Mutating a minibinder against a cupin domain protein

The target was the (S)-ureidoglycine aminohydrolase cupin domain-containing protein from Micrococcales.

Target sequence: MSYRLWAREDLRTGIWEVTPGEFKSTRPGYDEICQILSGSGTITEPDGSSFEIGPGTLFVTPAGWEGHWTIRETVRKMWVVKNVPADAEQ

Starting binder: SEEEEENSKKAFVISREDFIELMAKELGISKEEVEELFDKQAKPLEKYEDVDDDEMMEGVSKIYDFFKKLFKKKRGENESN

All structures and effects on binding below were computed, and none was measured.

The first mutant, K10R/V13I/Y48F/M57I, was predicted to bind more weakly than its parent, the starting binder. Binder K10 had formed salt bridges with target E45 and D47, V13 had rested on target F51 and F59, and Y48 and M57 had flanked target W6. The mutant could not be placed reliably, so the cause stayed unclear.

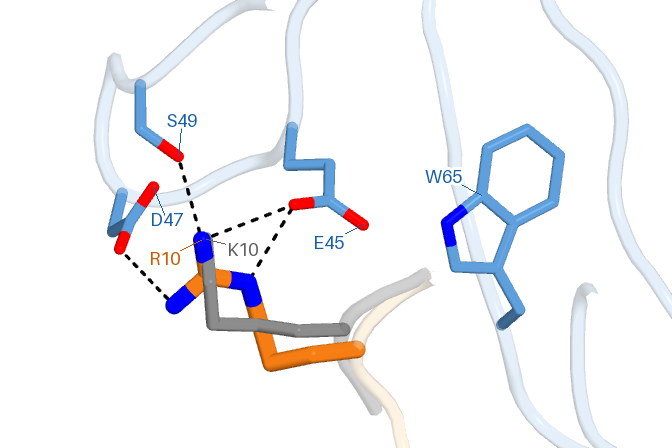
K10R near target E45, D47, S49 and W65, with the old side chain gray, the new one orange and target residues blue. Only one of the repeated predictions is pictured each time, with dashes for its possible hydrogen bonds; some don't hold up in repeat predictions, and the text doesn't count them.

With Q41N/L45A/S61A/D65S, computed binding went down. Binder Q41 had hydrogen-bonded to target T13 and lain against M78, whereas the shorter asparagine only grazed M78. The other mutated positions had made little or no contact, so lost reach at 41 was a plausible cause.

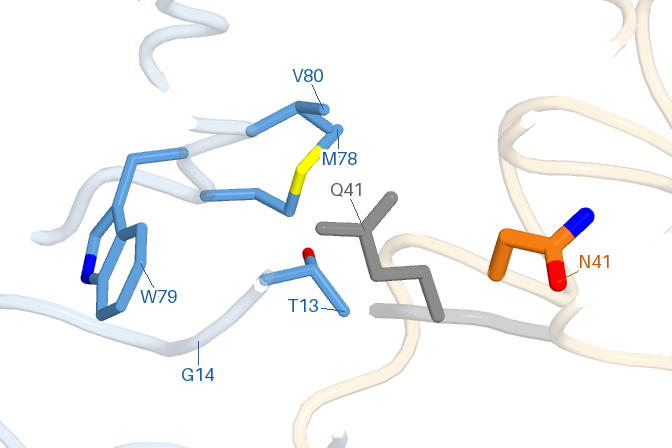
Q41N beside target T13, M78 and V80.

F12W/Q41D/Y48F/F71Q had much lower predicted affinity, and no dependable complex emerged. In the parent, binder F12 paired its backbone with target V60, and F71 covered target V60 and P62. A polar glutamine may have suited that nonpolar patch poorly, though the other mutations could also have been responsible.

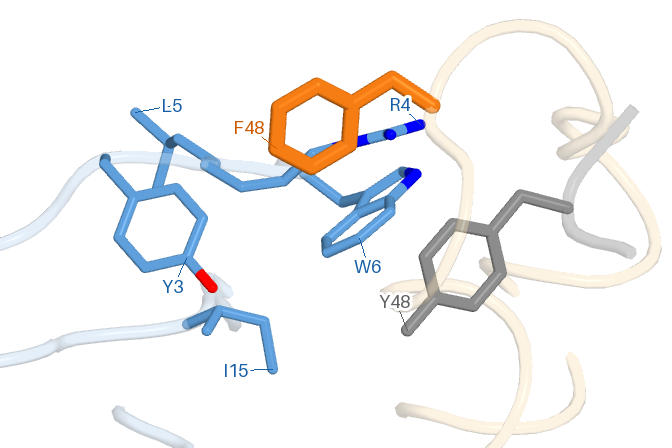
Y48F overlaid on the parent's pose, near target R4, W6 and I15.

A42V/V60A was predicted to bind more tightly and became the parent. Valine at binder position 42 settled against target L37, which alanine had only brushed. At binder position 60, alanine kept valine's contacts with target T13 and V80. The smaller residue may have let its helix seat better, since binder S61 gained a hydrogen bond to target K82 and Y64 reached target V81. Neither mutation was tried alone.

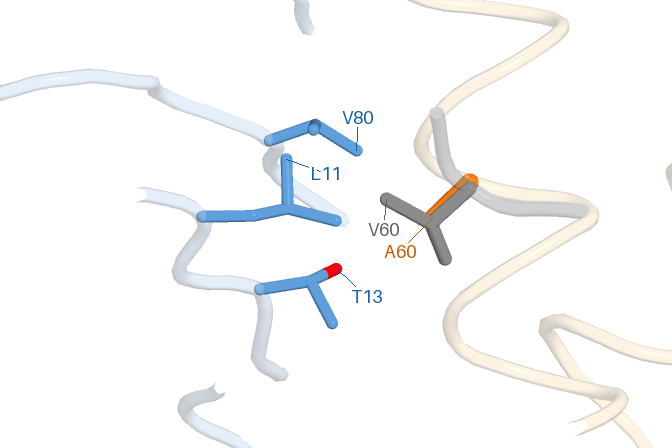
V60A facing target L11, T13 and V80.

Predicted affinity was lower for A11G/I14L/Y64F/F67Y. Glycine kept the backbone hydrogen bond to target E45 but lost alanine's contact with F51. Binder Y67 gained a hydrogen bond to target D31 while leaving L58 and F59, and R16 and F38 also came off target L58. The new polar contact apparently did not repay the lost nonpolar ones.

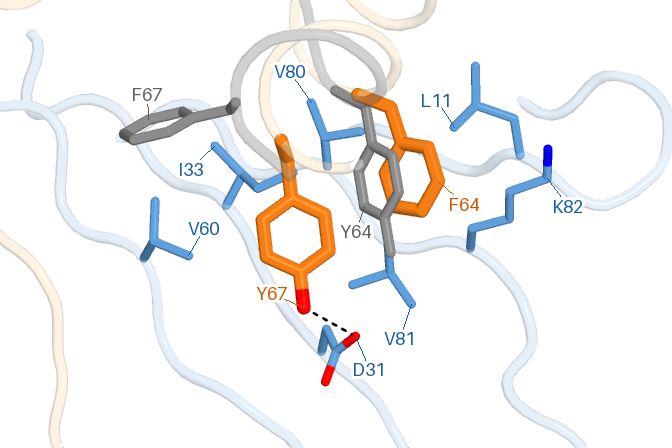
Y64F and F67Y among target D31, I33, V60, V80 and K82.

K10A/F38L left computed binding about level, and the parent was kept. Alanine gave up the salt bridges to target E45 and D47, and leucine lost phenylalanine's hold on target Q35 and L58. New contacts, from binder P44 to target W6 and Y64 to target D31, may have compensated.

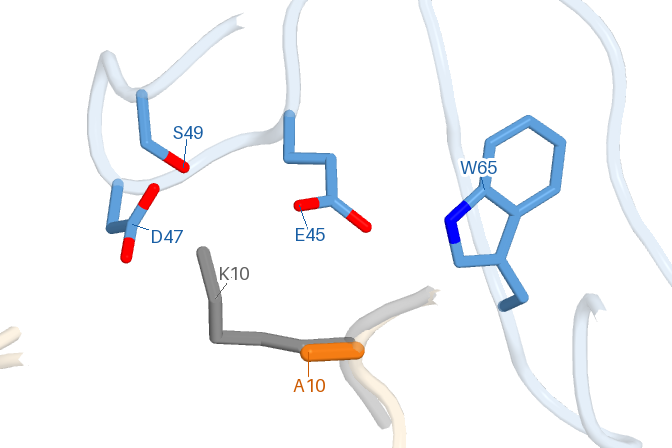
K10A near target E45, D47 and S49.

Computed binding went up with K10R/R16E/L45N/M56I, which was carried forward. Binder R10 kept the salt bridges and also lay along target E45. Despite the charge reversal, E16 kept the hydrogen bonds to target Q35 and the G56 backbone. N45 let go of target R4, W6 and I15, and I56 held W6 but not T13. Meanwhile binder F38 and V42 reached target M78, and the V42 backbone bonded to target R4. These gains may have outweighed the losses, but no single mutation could be credited.

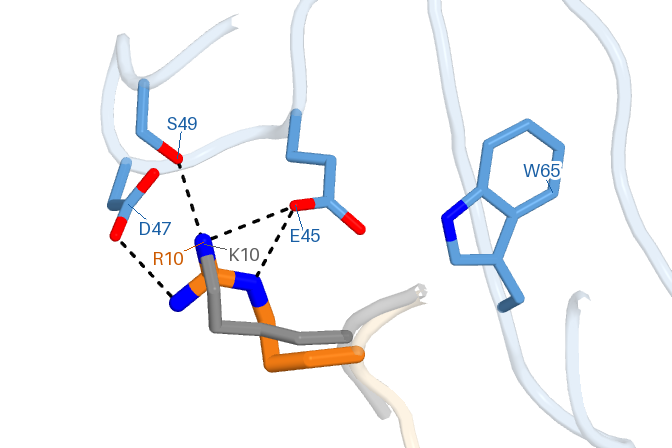
K10R alongside target E45, D47 and S49.

D53A/A60G was predicted to bind far more weakly, and its position on the target was uncertain. Alanine removed the side chain of binder D53, which had hydrogen-bonded to target W6. Glycine removed the methyl group facing target T13 and V80 and may also have loosened the helix.

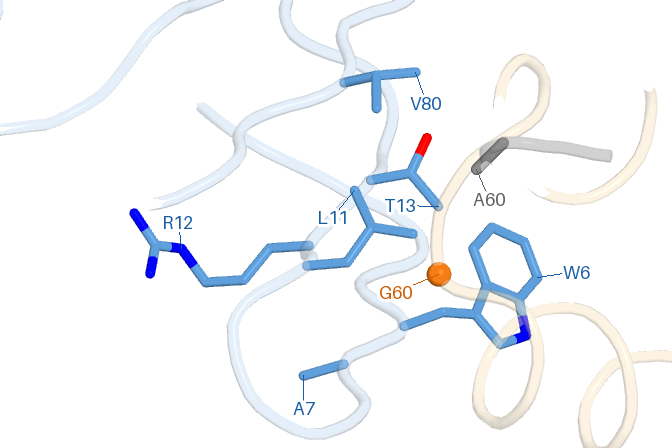
A60G overlaid on the parent's pose, near target L11, T13 and V80.

Predicted affinity also fell sharply for F19W/K43M/I63V/F67R, again without a trustworthy complex. Binder F19 had touched target L58, and F67 had sat among target I33, L58, F59 and V60. Burying arginine's charge there would probably be costly, though that mutation was not isolated.

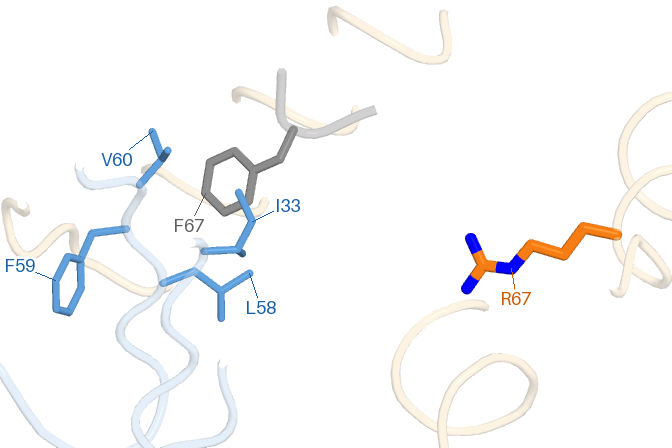
F67R overlaid on the parent's pose, among target I33, L58, F59 and V60.

For E16I/F38Y, computed binding went down. Isoleucine could not offer a side-chain hydrogen bond to target Q35, and the backbone bond to G56 disappeared too. Binder Y38 stayed against target Q35 but left L58 and M78, perhaps because its hydroxyl fitted poorly near those nonpolar side chains.

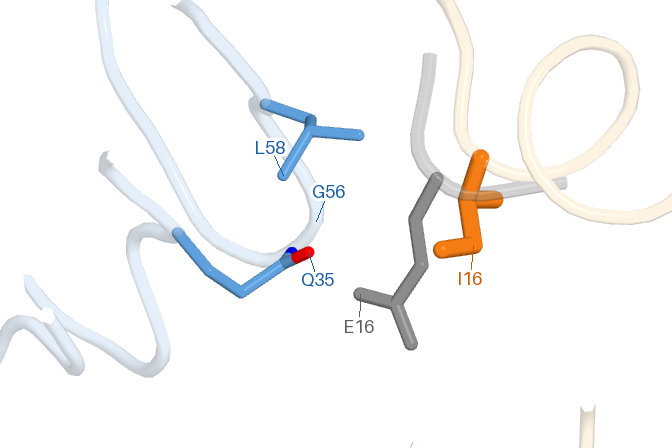
E16I near target Q35, G56 and L58.

R10A/V13R/P44D/Y64D was predicted to bind much more weakly and gave no reliable placement. It put charges where binder V13 had met target F51 and F59, P44 had met target W6, and Y64 had met target D31, I33 and K82. Since alanine at 10 had been tolerated earlier, these charges were the likelier cause.

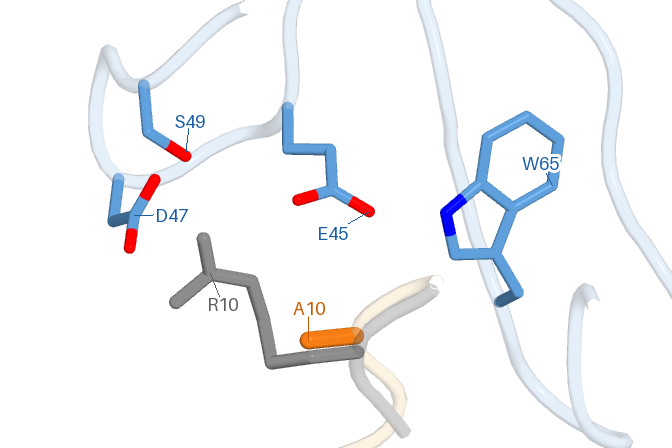
R10A near target E45, D47 and S49.

R10N/V13Y/I14Y/I56Y showed a large drop in predicted affinity. Binder N10 hydrogen-bonded to target D47 but could form no salt bridge. Y13 and Y56 kept their predecessors' partners, whereas Y14 lost the backbone pairing with target L58, and E16 lost its bonds to target Q35 and G56. The added bulk may have pried the binder's short strand away.

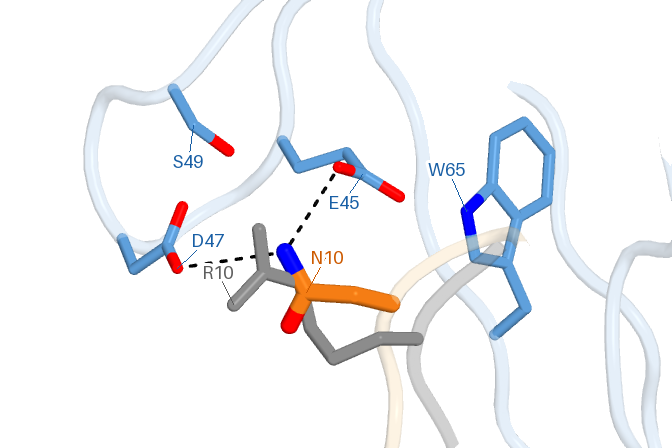
R10N near target E45, D47 and S49.

Computed binding went far down with R10L/F38L/D53E/Y64L, and the complex could not be modelled with confidence. The mutations removed the charge facing target E45 and D47, the ring over target L58 and M78, and the tyrosine that had bonded to target D31. Leucine at 38 had been tolerated before, so it probably did not explain the drop alone.

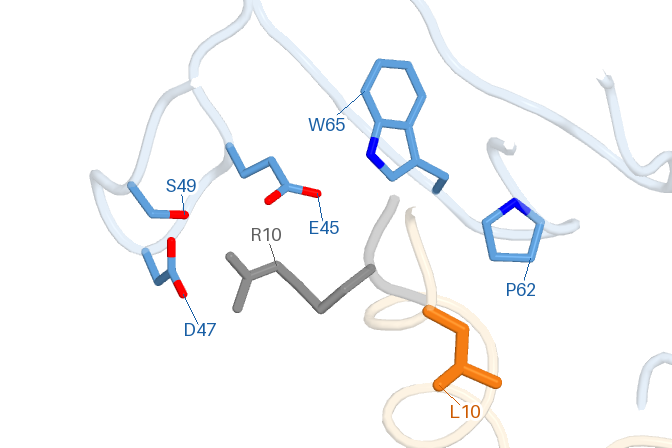
R10L near target E45, D47, S49 and P62.

F19Y/F71L was predicted to bind about as well as the parent, which stayed in place. Binder Y19 kept target L58 and gained a hydrogen bond to Q35, but binder E16 lost its own bond to that residue. The smaller L71 only skimmed target V60 and P62. Gains and losses seemed to cancel.

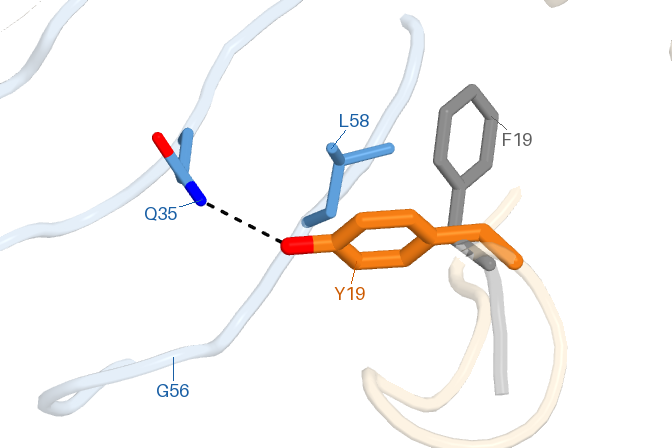
F19Y beside target Q35, G56 and L58.

For R10Y/Q41Y, predicted affinity was much lower. Binder Y10 lay against target E45 and D47 without pairing with their charges. Y41 lost glutamine's contacts with target T13 and M78, and binder V42 came off target R4 and L37. The ring at 41 may have displaced that end of the helix.

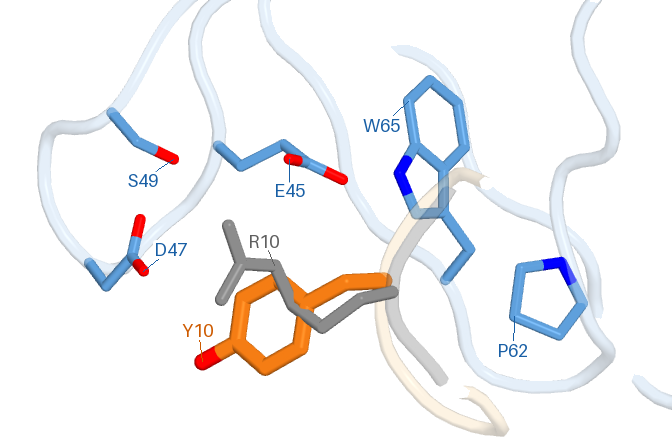
R10Y near target E45, D47 and S49.

D50E/M57F/I63L/K68M was predicted to bind more tightly and replaced the parent. Binder F57 met the same target residues as methionine had, W6, A7, R8 and L11, but with a broader, rigid surface. M68 traded a salt bridge with target D31 for close contact with D31, I33 and V60, and binder Y64 regained target V80 and V81. E50 and L63 made little or no contact, so fuller nonpolar coverage from 57 and 68 was a plausible explanation.

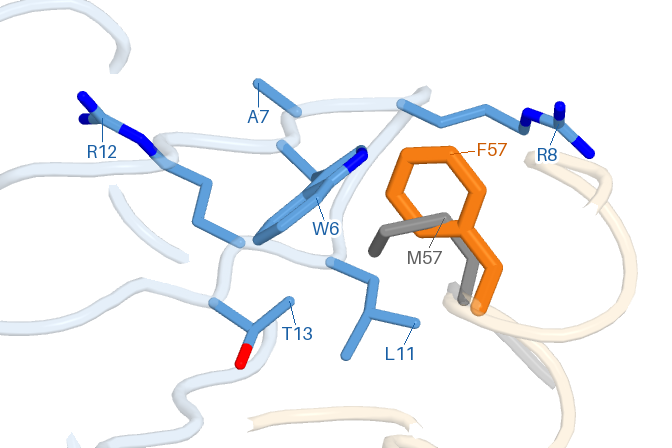
M57F against target W6, A7, R8 and L11.

Computed binding went down for K9D/E16D/F19P/D54E. Binder position 9 stayed peripheral, and E54 kept the salt bridge to target R8. The shorter D16 lost its contacts with target Q35, G56 and L58. P19 still touched L58, but a proline within the helix may have helped dislodge D16.

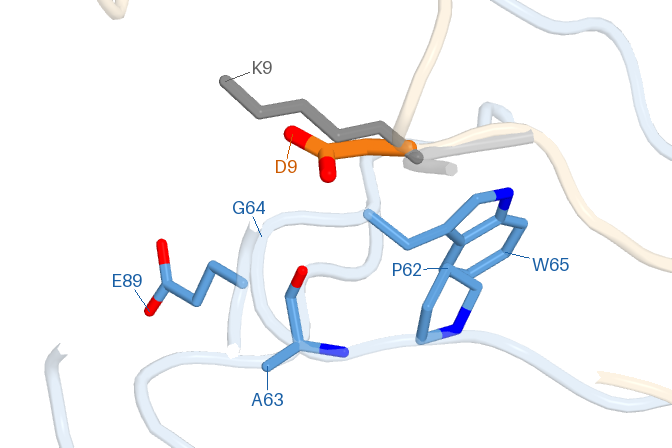
K9D near target P62, G64 and W65.

F38E/D54N/I56L/D65M was predicted to bind far more weakly. Binder E38 scarcely reached target Q35 and L58 and left M78. N54 reduced the salt bridge with target R8 to a hydrogen bond, and M65 lost the one with target K82, while L56 still met target W6. Nonpolar contact and charge pairing were lost together, and both probably mattered.

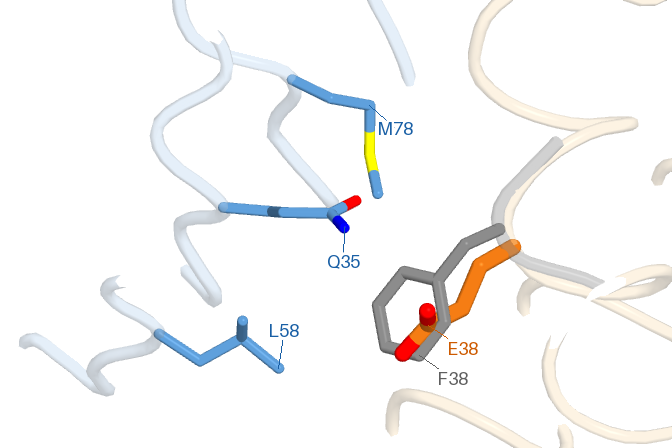
F38E near target Q35, L58 and M78.

The best design combined A42V/V60A, K10R/R16E/L45N/M56I and D50E/M57F/I63L/K68M, and its predicted affinity was far higher than that of the starting binder.

Final binder: SEEEEENSKRAFVISEEDFIELMAKELGISKEEVEELFDKQVKPNEKYEEVDDDEIFEGASKLYDFFMKLFKKKRGENESN

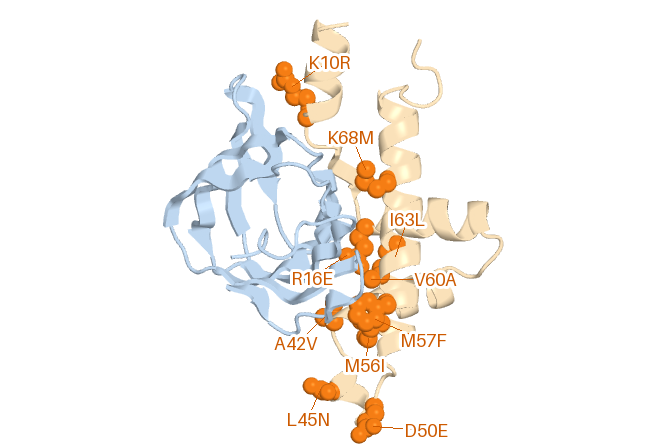
The final complex, with the target pale blue, the binder pale orange and side chains that differ from the start as orange spheres.

The predictions favored a binder that paired backbones with the target and covered the nonpolar surface nearby, though mutations always came in groups and single-position preferences remain inferences. Binder F12 and I14 paired with target V60 and L58, with A11 and V13 resting on target F51. Position 16 suited a long polar side chain, glutamate or arginine, that could reach target Q35. Nonpolar residues carried much of the rest: F38 and V42 around target M78, I56 and F57 on target W6, and F67, M68 and F71 around target V60. Binder Y64 spanned target I33, V80 and K82, and position 60 suited a small alanine facing target T13 and V80.

Around the edges, the predictions favored glutamine at binder 41, acidic residues at 54 and 65 opposite target R8 and K82, and a basic residue at 10 opposite target D47, although that last charge was not essential. They disfavored mutants with charges at binder 13, 38, 64 or 67, bulky rings at 14 or 41, glycine at 60 or proline at 19.